The target is a pyridoxamine 5'-phosphate oxidase family protein from Ferrimicrobium sp.

Target sequence: MDDSTSHWTKLAVELDEHRNFWLATVNLDNTPHVAPIWGVVLEDRFLFYTSRVSRKARNIIRQPHVGLHLESAENVLIVYGNATDEGLPQHHPDVLTALEQKYDQPGDHDYLPSSDTSYDVLFSLNPTSALGWRLDDFEGSQIRWARKGNR

Starting binder: GRRVSRAEIRSAVLLLSSPPIDNDPGDPFSEMLAKRRDPEAAARFKKLSGETRRKLLRLARDRRDAGLPIDEAAVRAFVERDLADDPQIDPDD

Modelled complex:
């Protein structure tokens, strides 16, 4: 795997081109939980929000290992890492602005923390590894990345 | 402005605590699904303050974690205990 900063920057750009993501977290009994999220890339960091009472938030706070992936099995990007609690979205006006710019279709703003303060936790993804491929060009589209020293 | 009835609060909590919406309540996808199921209840939920919405999500979470249904008694106790001083809530129903 290639752990260079420039490879992550390219993966972060690809993440930001997609609206919806699946987030995998670990339940208290070590079973998986999978739920959709919205998120944005800002300064090469993937950030996502939810309510603090949600299952995904409670799972992350207890143990921060997550998996993040795109919607399609035909255009795959999977990112493994740890989520960090960044507190209230209202304390991050640059992130609020980025979310409003990304999710700008009619009705989208109703479901953003700038409009609904019950969405009250912001997480940042600290990636440790990623992989991806396109089904229609598997040999030419493969992506493997890991932080240096990741085994 | 307009006051919210206890029946409207009960409707909102029951919607958010119902399968499959209760898989991960309090995220935009759960609320978009709630809007498709019952747009009037979803609209009423969105008119509440963020503070009241957070309290309702906690009620749904706590009942779900305890394996308890959300029934009229639970909503009545919640309104009296946690929303007693909320001027947005109609004390009659």
């Amino acid at each position: 795997m290639d752990d260079s900063t420039s490879h992550w920057t390219k993966l972060a750009v690809e993440l930001d081109e997609h609206r919806n993501f699946w987030l995998a977290t670990v339940n208290l009994d070590n079973t998986p939980h999978v739920a959709p999220i919205w998120g944005v890339v800002l300064e090469d960091r993937f950030l996502f929000y939810t309510s603090r009472v949600s299952r995904k938030a409670r799972n992350i706070i207890r143990q921060p290992h997550v998996g993040l992936h795109l919607e399609s099995a035909e255009n795959v990007l999977i990112v493994y890492g740890n989520a960090t609690d960044e507190g209230l979205p209202q304390h991050h006006p640059d992130v609020l602005t980025a979310l409003e710019q990304k999710y700008d279709q009619p009705g989208d703003h109703d479901y953003l923390p700038s409009s609904d303060t019950s969405y009250d936790v912001l997480f940042s993804l600290n990636p440790t590894s990623a992989l991806g491929w396109r089904l229609d060009d598997f040999e030419g589209s493969q992506i493997r990345w890991a932080r240096k020293g990741n085994r | 402005g307009r006051r919210v009835s206890r029946a409207e609060i009960r409707s909102a909590v029951l919607l958010l605590s119902s399968p499959p919406i209760d898989n991960d309540p309090g995220d935009p996808f759960s609320e978009m699904l709630a809007k498709r199921r019952d747009p009037e209840a979803a609209a009423r939920f969105k008119k509440l303050s963020g503070e009241t919405r957070r309290k309702l999500l906690r009620l749904a979470r706590d009942r779900r974690d305890a394996g308890l249904p959300i029934d009229e008694a639970a909503v009545r106790a919640f309104v009296e205990r946690d929303l007693a001083d909320d001027p947005q809530i109609d004390p009659d129903d």

All structures and effects on binding are a model's predictions, plausible perhaps, but not measured.

The first trial puts tyrosine in place of binder Lys35, tryptophan in place of Lys46 and isoleucine in place of Arg61. On the target, Lys35 grazes Tyr111, Lys46 engages Asp110, Tyr111, Asp116 and Tyr119, and Arg61 lies against Val53 and Arg58. With these mutations, predicted association deteriorates sharply, and the starting design remains the baseline. No reliable pose emerges, though losing Lys46's salt bridge to target Asp116 is a plausible cause.

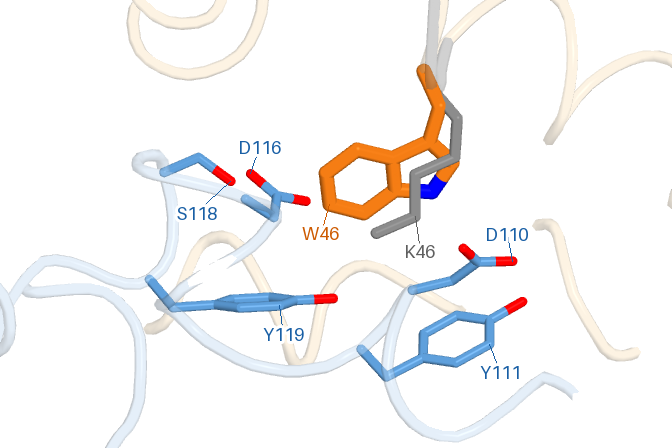
Tryptophan (orange) in place of Lys46 (gray), overlaid on the earlier pose, with target Asp110, Tyr111, Asp116 and Tyr119 (blue). Throughout, dashed lines are the polar contacts of just the one model drawn; some don't hold up in repeat predictions, and the text doesn't count them.

Next come serine in place of binder Asp27, which pairs with target Lys56, and glutamate in place of binder Arg58, which brushes target Val53. The variant's predicted affinity comes out ahead, making it the baseline. Ser27 gives up the salt bridge, while Glu58 settles against Val53. The charge reversal may suit a target patch bearing Arg55 and Arg58, but neither mutation is tested alone.

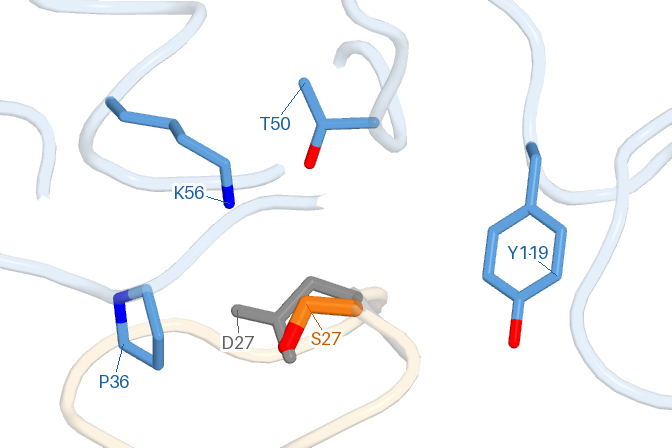
Serine in place of Asp27, with target Thr50, Lys56 and Tyr119.

The third trial introduces leucine in place of binder Pro25, lysine in place of Arg53 and methionine in place of Arg61. Pro25 skims target Ser51 and Ser54, Arg53 bonds to target Asp116 and Ser118, and Arg61 sits near the like-charged target Arg58. Modelled binding strengthens greatly, and all three are carried forward. Leu25 makes little contact and Lys53 keeps the Asp116 bridge. Met61 lies along target Arg55 and Arg58, which gain salt bridges from binder Asp65 and Asp62, respectively. Relief of repulsion probably contributes.

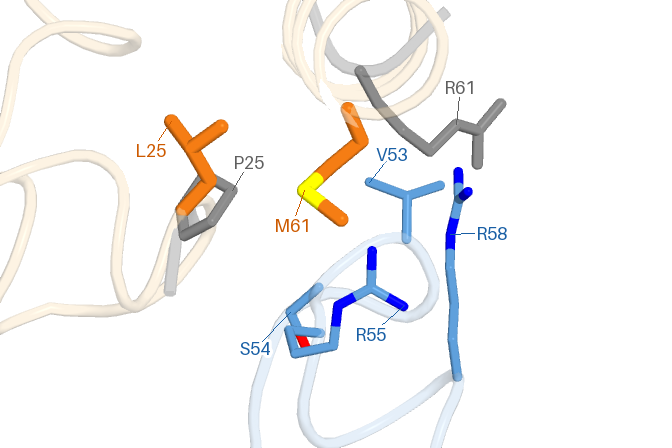
Methionine in place of Arg61 and leucine in place of Pro25, with target Val53, Ser54, Arg55 and Arg58.

Trial four places aspartate at binder Glu31, which touches target Tyr111 and Tyr119, and asparagine at Arg54, which bonds to target Asp120 and the Thr117 backbone. Computed association worsens, so the baseline stands. Asp31 keeps similar contacts, and Asn54 hydrogen-bonds to target Ser51, Ser118 and Asp120. These neutral bonds may not repay the lost salt bridge to Asp120.

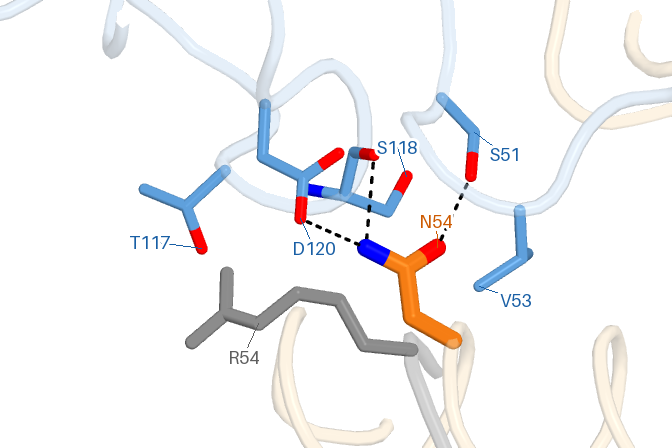
Asparagine in place of Arg54, with target Ser51, Thr117, Ser118 and Asp120.

In trial five, glutamate replaces binder Asp24, phenylalanine Leu57 and aspartate Glu58. Asp24 meets target Ala35 and Lys56, Leu57 grazes target Ser51 and Val53, and Glu58 rests on Val53. Predicted affinity falls far behind the baseline. Glu24 adds hydrogen bonds and Phe57 takes up Val53 as Asp58 withdraws, but binder Asn23 loses its backbone bond to target His33. The longer acid may strain the binder's loop.

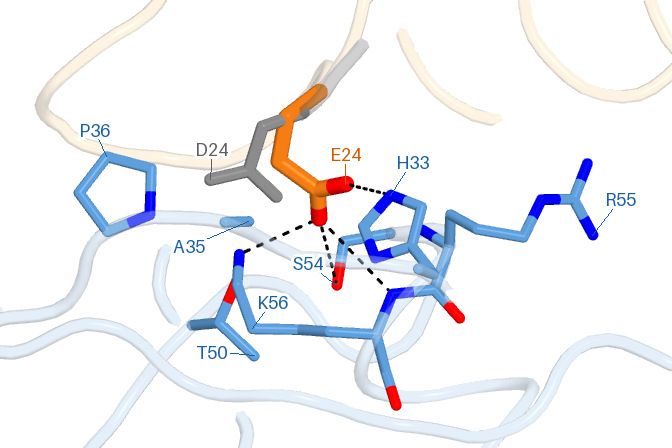
Glutamate in place of Asp24, with target His33, Ala35, Ser54 and Lys56.

Trial six sets tryptophan in place of binder Phe29, which covers target Pro36, Ile37 and Trp38, and alanine in place of Glu31, which hydrogen-bonds to target Tyr119. Binding should weaken greatly, by the model's account. Trp29 touches target Asn20 and Pro36 but leaves Ile37 and Trp38, perhaps being too bulky. Ala31 cannot bond to Tyr119, and binder Lys46 loses its bridge to target Asp116.

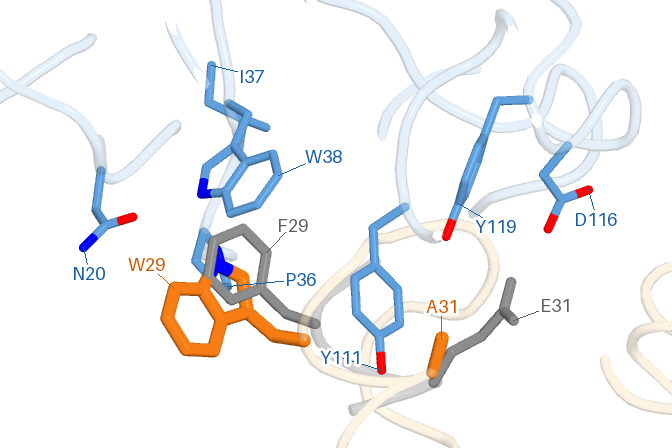
Tryptophan in place of Phe29 and alanine in place of Glu31, with target Pro36, Ile37, Trp38 and Tyr119.

Trial seven brings asparagine in place of binder Asp24, aspartate in place of Ser27 and lysine in place of Asp65. Asp24 pairs with target Lys56, Ser27 makes only glancing contacts, and Asp65 bridges target Arg55 and Arg58. Predicted association deteriorates markedly. Asp27 takes over the Lys56 pairing, but Lys65 forfeits both bridges and faces target Arg58 with a like charge, the likeliest cost.

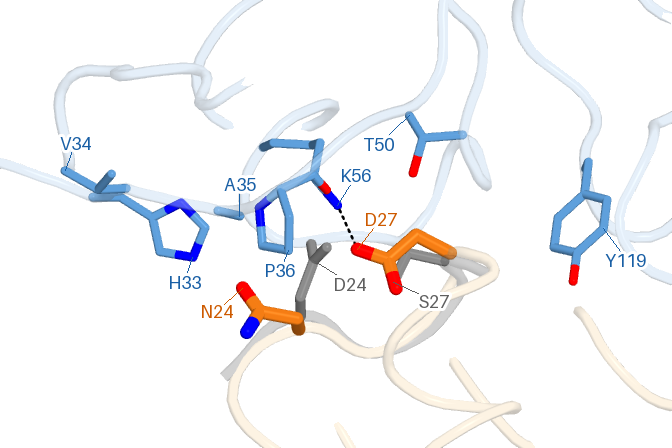
Asparagine in place of Asp24 and aspartate in place of Ser27, with target Ala35 and Lys56.

Trial eight substitutes tyrosine for binder Arg54, the partner of target Thr117 and Asp120, and aspartate for Glu58, which leans on target Val53. In predicted affinity, the variant trails the baseline widely. Tyr54 abandons both partners for Val53. Asp58 pairs with target Arg58, but binder Asp65 loses that pairing. As with asparagine, removing the charge at position 54 appears costly.

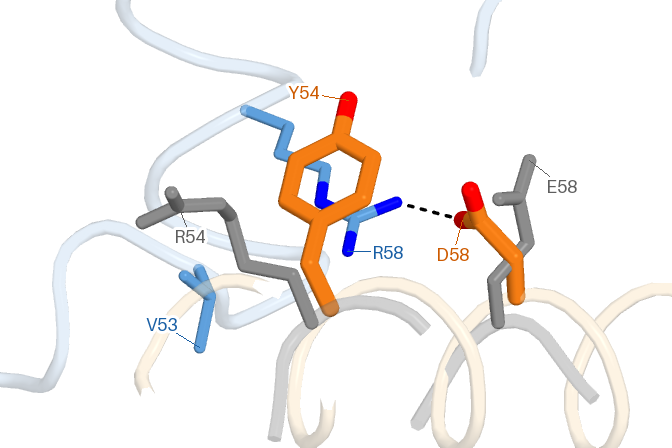
Tyrosine in place of Arg54 and aspartate in place of Glu58, with target Val53 and Arg58 and the old binder overlaid on the new pose.

Trial nine has asparagine in place of the lightly engaged binder Ser27, glycine in place of Phe29 and arginine in place of Asp62. Phe29 rests on target Pro36, Ile37 and Trp38, and Asp62 pairs with target Arg58. Binding is expected to weaken severely. Asn27 reaches Pro36, but neither Gly29 nor Arg62 holds any lasting contact. Losing both a ring and a salt bridge probably explains the drop.

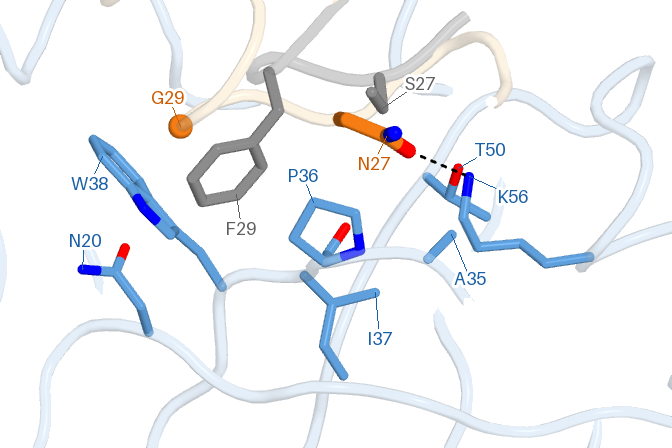
Asparagine in place of Ser27 and glycine in place of Phe29, with target Pro36, Ile37 and Trp38.

In trial ten, threonine replaces binder Leu57, at the fringe of target Ser51 and Val53, and serine replaces Asp62, the partner of target Arg58. Modelled association deteriorates steeply. Thr57 sits against Val53, while Ser62 loses touch with the target. The missing bridge may be responsible, though threonine also favors a helix less than leucine does.

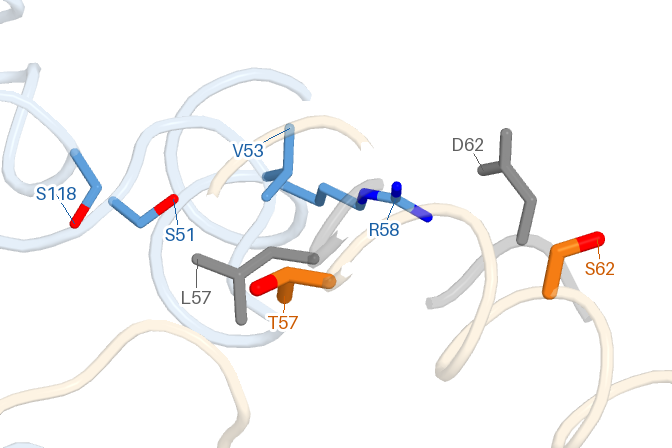
Threonine in place of Leu57 and serine in place of Asp62, with target Ser51, Val53 and Arg58.

Trial eleven puts histidine in place of binder Phe29, on target Pro36, Ile37 and Trp38, and phenylalanine in place of Leu59, which has no lasting target contact. Predicted affinity comes out ahead, and this variant becomes the baseline. His29 preserves the packing and adds hydrogen bonds to target Asn20 and Trp38, suggesting that a compact polar ring suits the site. Phe59 stays off the interface, though an indirect contribution is possible.

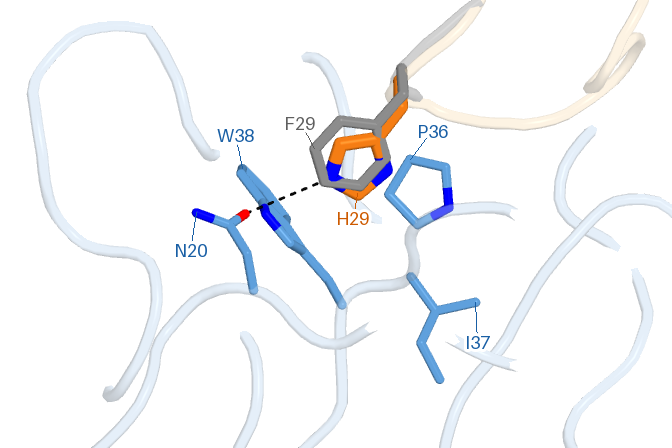
Histidine in place of Phe29, with target Asn20, Pro36, Ile37 and Trp38.

Trial twelve installs arginine in place of binder Glu31, Lys46 and Lys53. All lie near target Asp116, the lysines forming salt bridges with it, and Glu31 and Lys46 also touch target Tyr111 and Tyr119. Computed binding weakens, leaving the baseline in place. Arg31 and Arg53 both pair with Asp116, but Arg46 disengages entirely. Three large cations may be too many around one carboxylate.

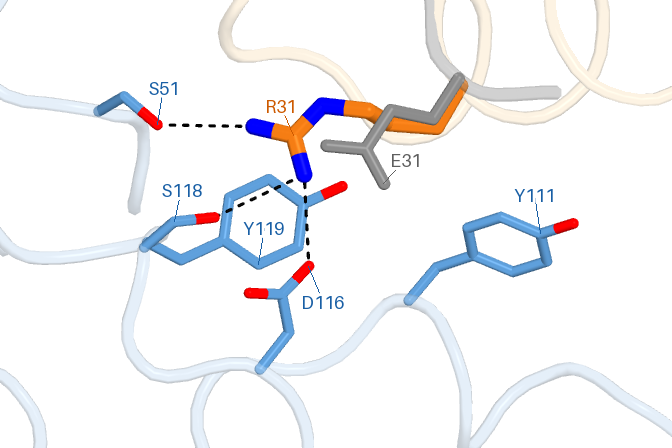
Arginine in place of Glu31, with target Tyr111, Asp116, Ser118 and Tyr119.

Trial thirteen sets glutamate in place of binder Lys53, methionine in place of Leu57 and glutamate in place of Asp65. On the target, Lys53 pairs with Asp116, Leu57 skims Ser51 and Val53, and Asp65 bridges Arg55 and Arg58. Predicted association declines sharply. Glu65 retains both bridges and Met57 remains peripheral, so suspicion falls on Glu53, which confronts Asp116 with a like charge.

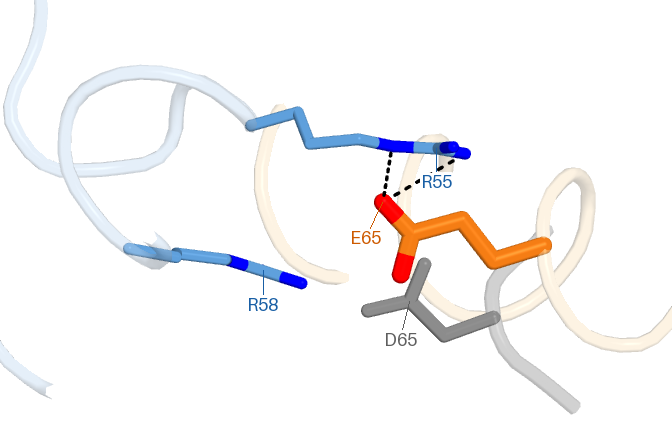
Glutamate in place of Asp65, with target Arg55 and Arg58 and the old binder overlaid on the new pose.

In trial fourteen, leucine replaces binder Lys53, phenylalanine the peripheral Leu57 and serine Asp65. Lys53 pairs with target Asp116, and Asp65 with target Arg55 and Arg58. Predicted affinity lands far behind the baseline. Those bridges vanish, Leu53 turns to target Val53, and Phe57 makes scant contact. The binder shifts, perhaps because it has lost charged anchors on two patches.

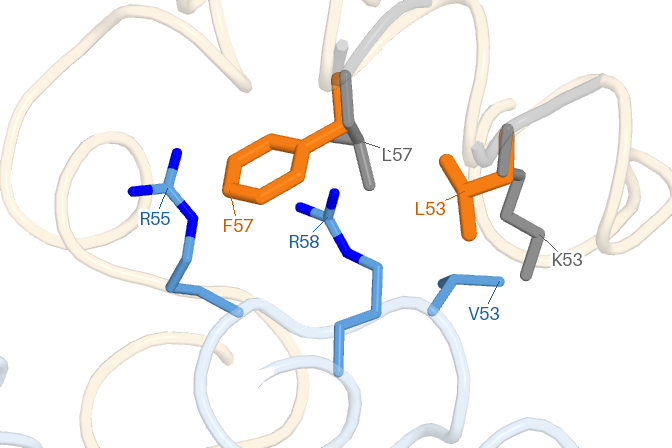
Leucine in place of Lys53 and phenylalanine in place of Leu57, with target Val53, Arg55 and Arg58 and the old binder overlaid on the new pose.

Trial fifteen pairs the same Phe57 and Ser65 mutations with leucine in place of binder Met32, which lies on target Trp38 and Tyr111. Binding should weaken, according to the model, so the baseline stands. Phe57 meets target Ser51 and Val53, but Ser65 forms no bridges and Leu32 misses Trp38. The milder loss than in trial fourteen suggests that Lys53 matters more than Met32.

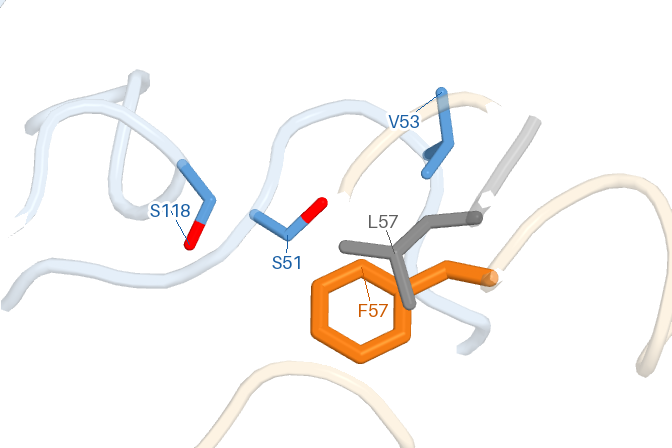
Phenylalanine in place of Leu57, with target Ser51, Val53 and Ser118.

The best design comes from trial eleven and carries Leu25, Ser27, His29, Lys53, Glu58, Phe59 and Met61. It is predicted to bind far better than the start, with a confidently modelled interface.

Final binder: GRRVSRAEIRSAVLLLSSPPIDNDLGSPHSEMLAKRRDPEAAARFKKLSGETKRKLLEFAMDRRDAGLPIDEAAVRAFVERDLADDPQIDPDD

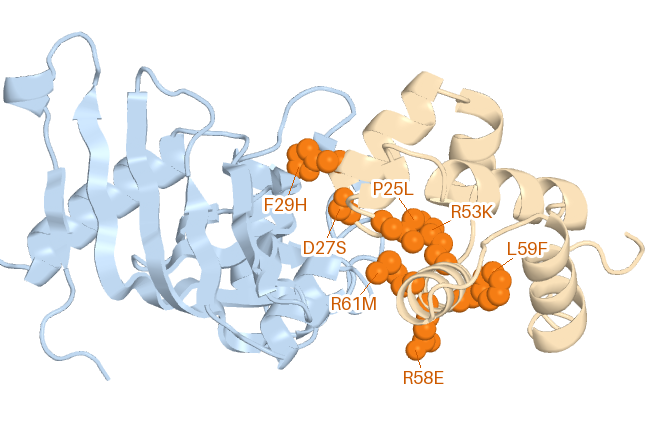
The final complex, with the target pale blue, the binder pale orange and the mutated side chains as orange spheres.

The predictions favor a binder that matches two oppositely charged patches, although every trial combines mutations and individual roles remain inferences. The target's acidic loop wants cations: binder Lys46 and Lys53 for Asp116, and Arg54 for Asp120. Target Arg55 and Arg58 want acids at binder positions 62 and 65 and a neutral chain such as Met61, with binder Glu58 resting on target Val53.

Elsewhere, fit appears to govern. Binder Asn23 and Gly26 make backbone bonds to target His33 and Ser51, and Asp24 pairs with target Lys56. Binder Pro28, Glu31 and Met32 cover target Tyr111 and its aromatic neighbors, while position 29 favors a modest ring, ideally one able to hydrogen-bond to target Asn20 and Trp38. The predictions argue against tryptophan or glycine there, against replacing Lys46, and against removing the charges at 53, 54, 62 or 65, even in exchange for new contacts.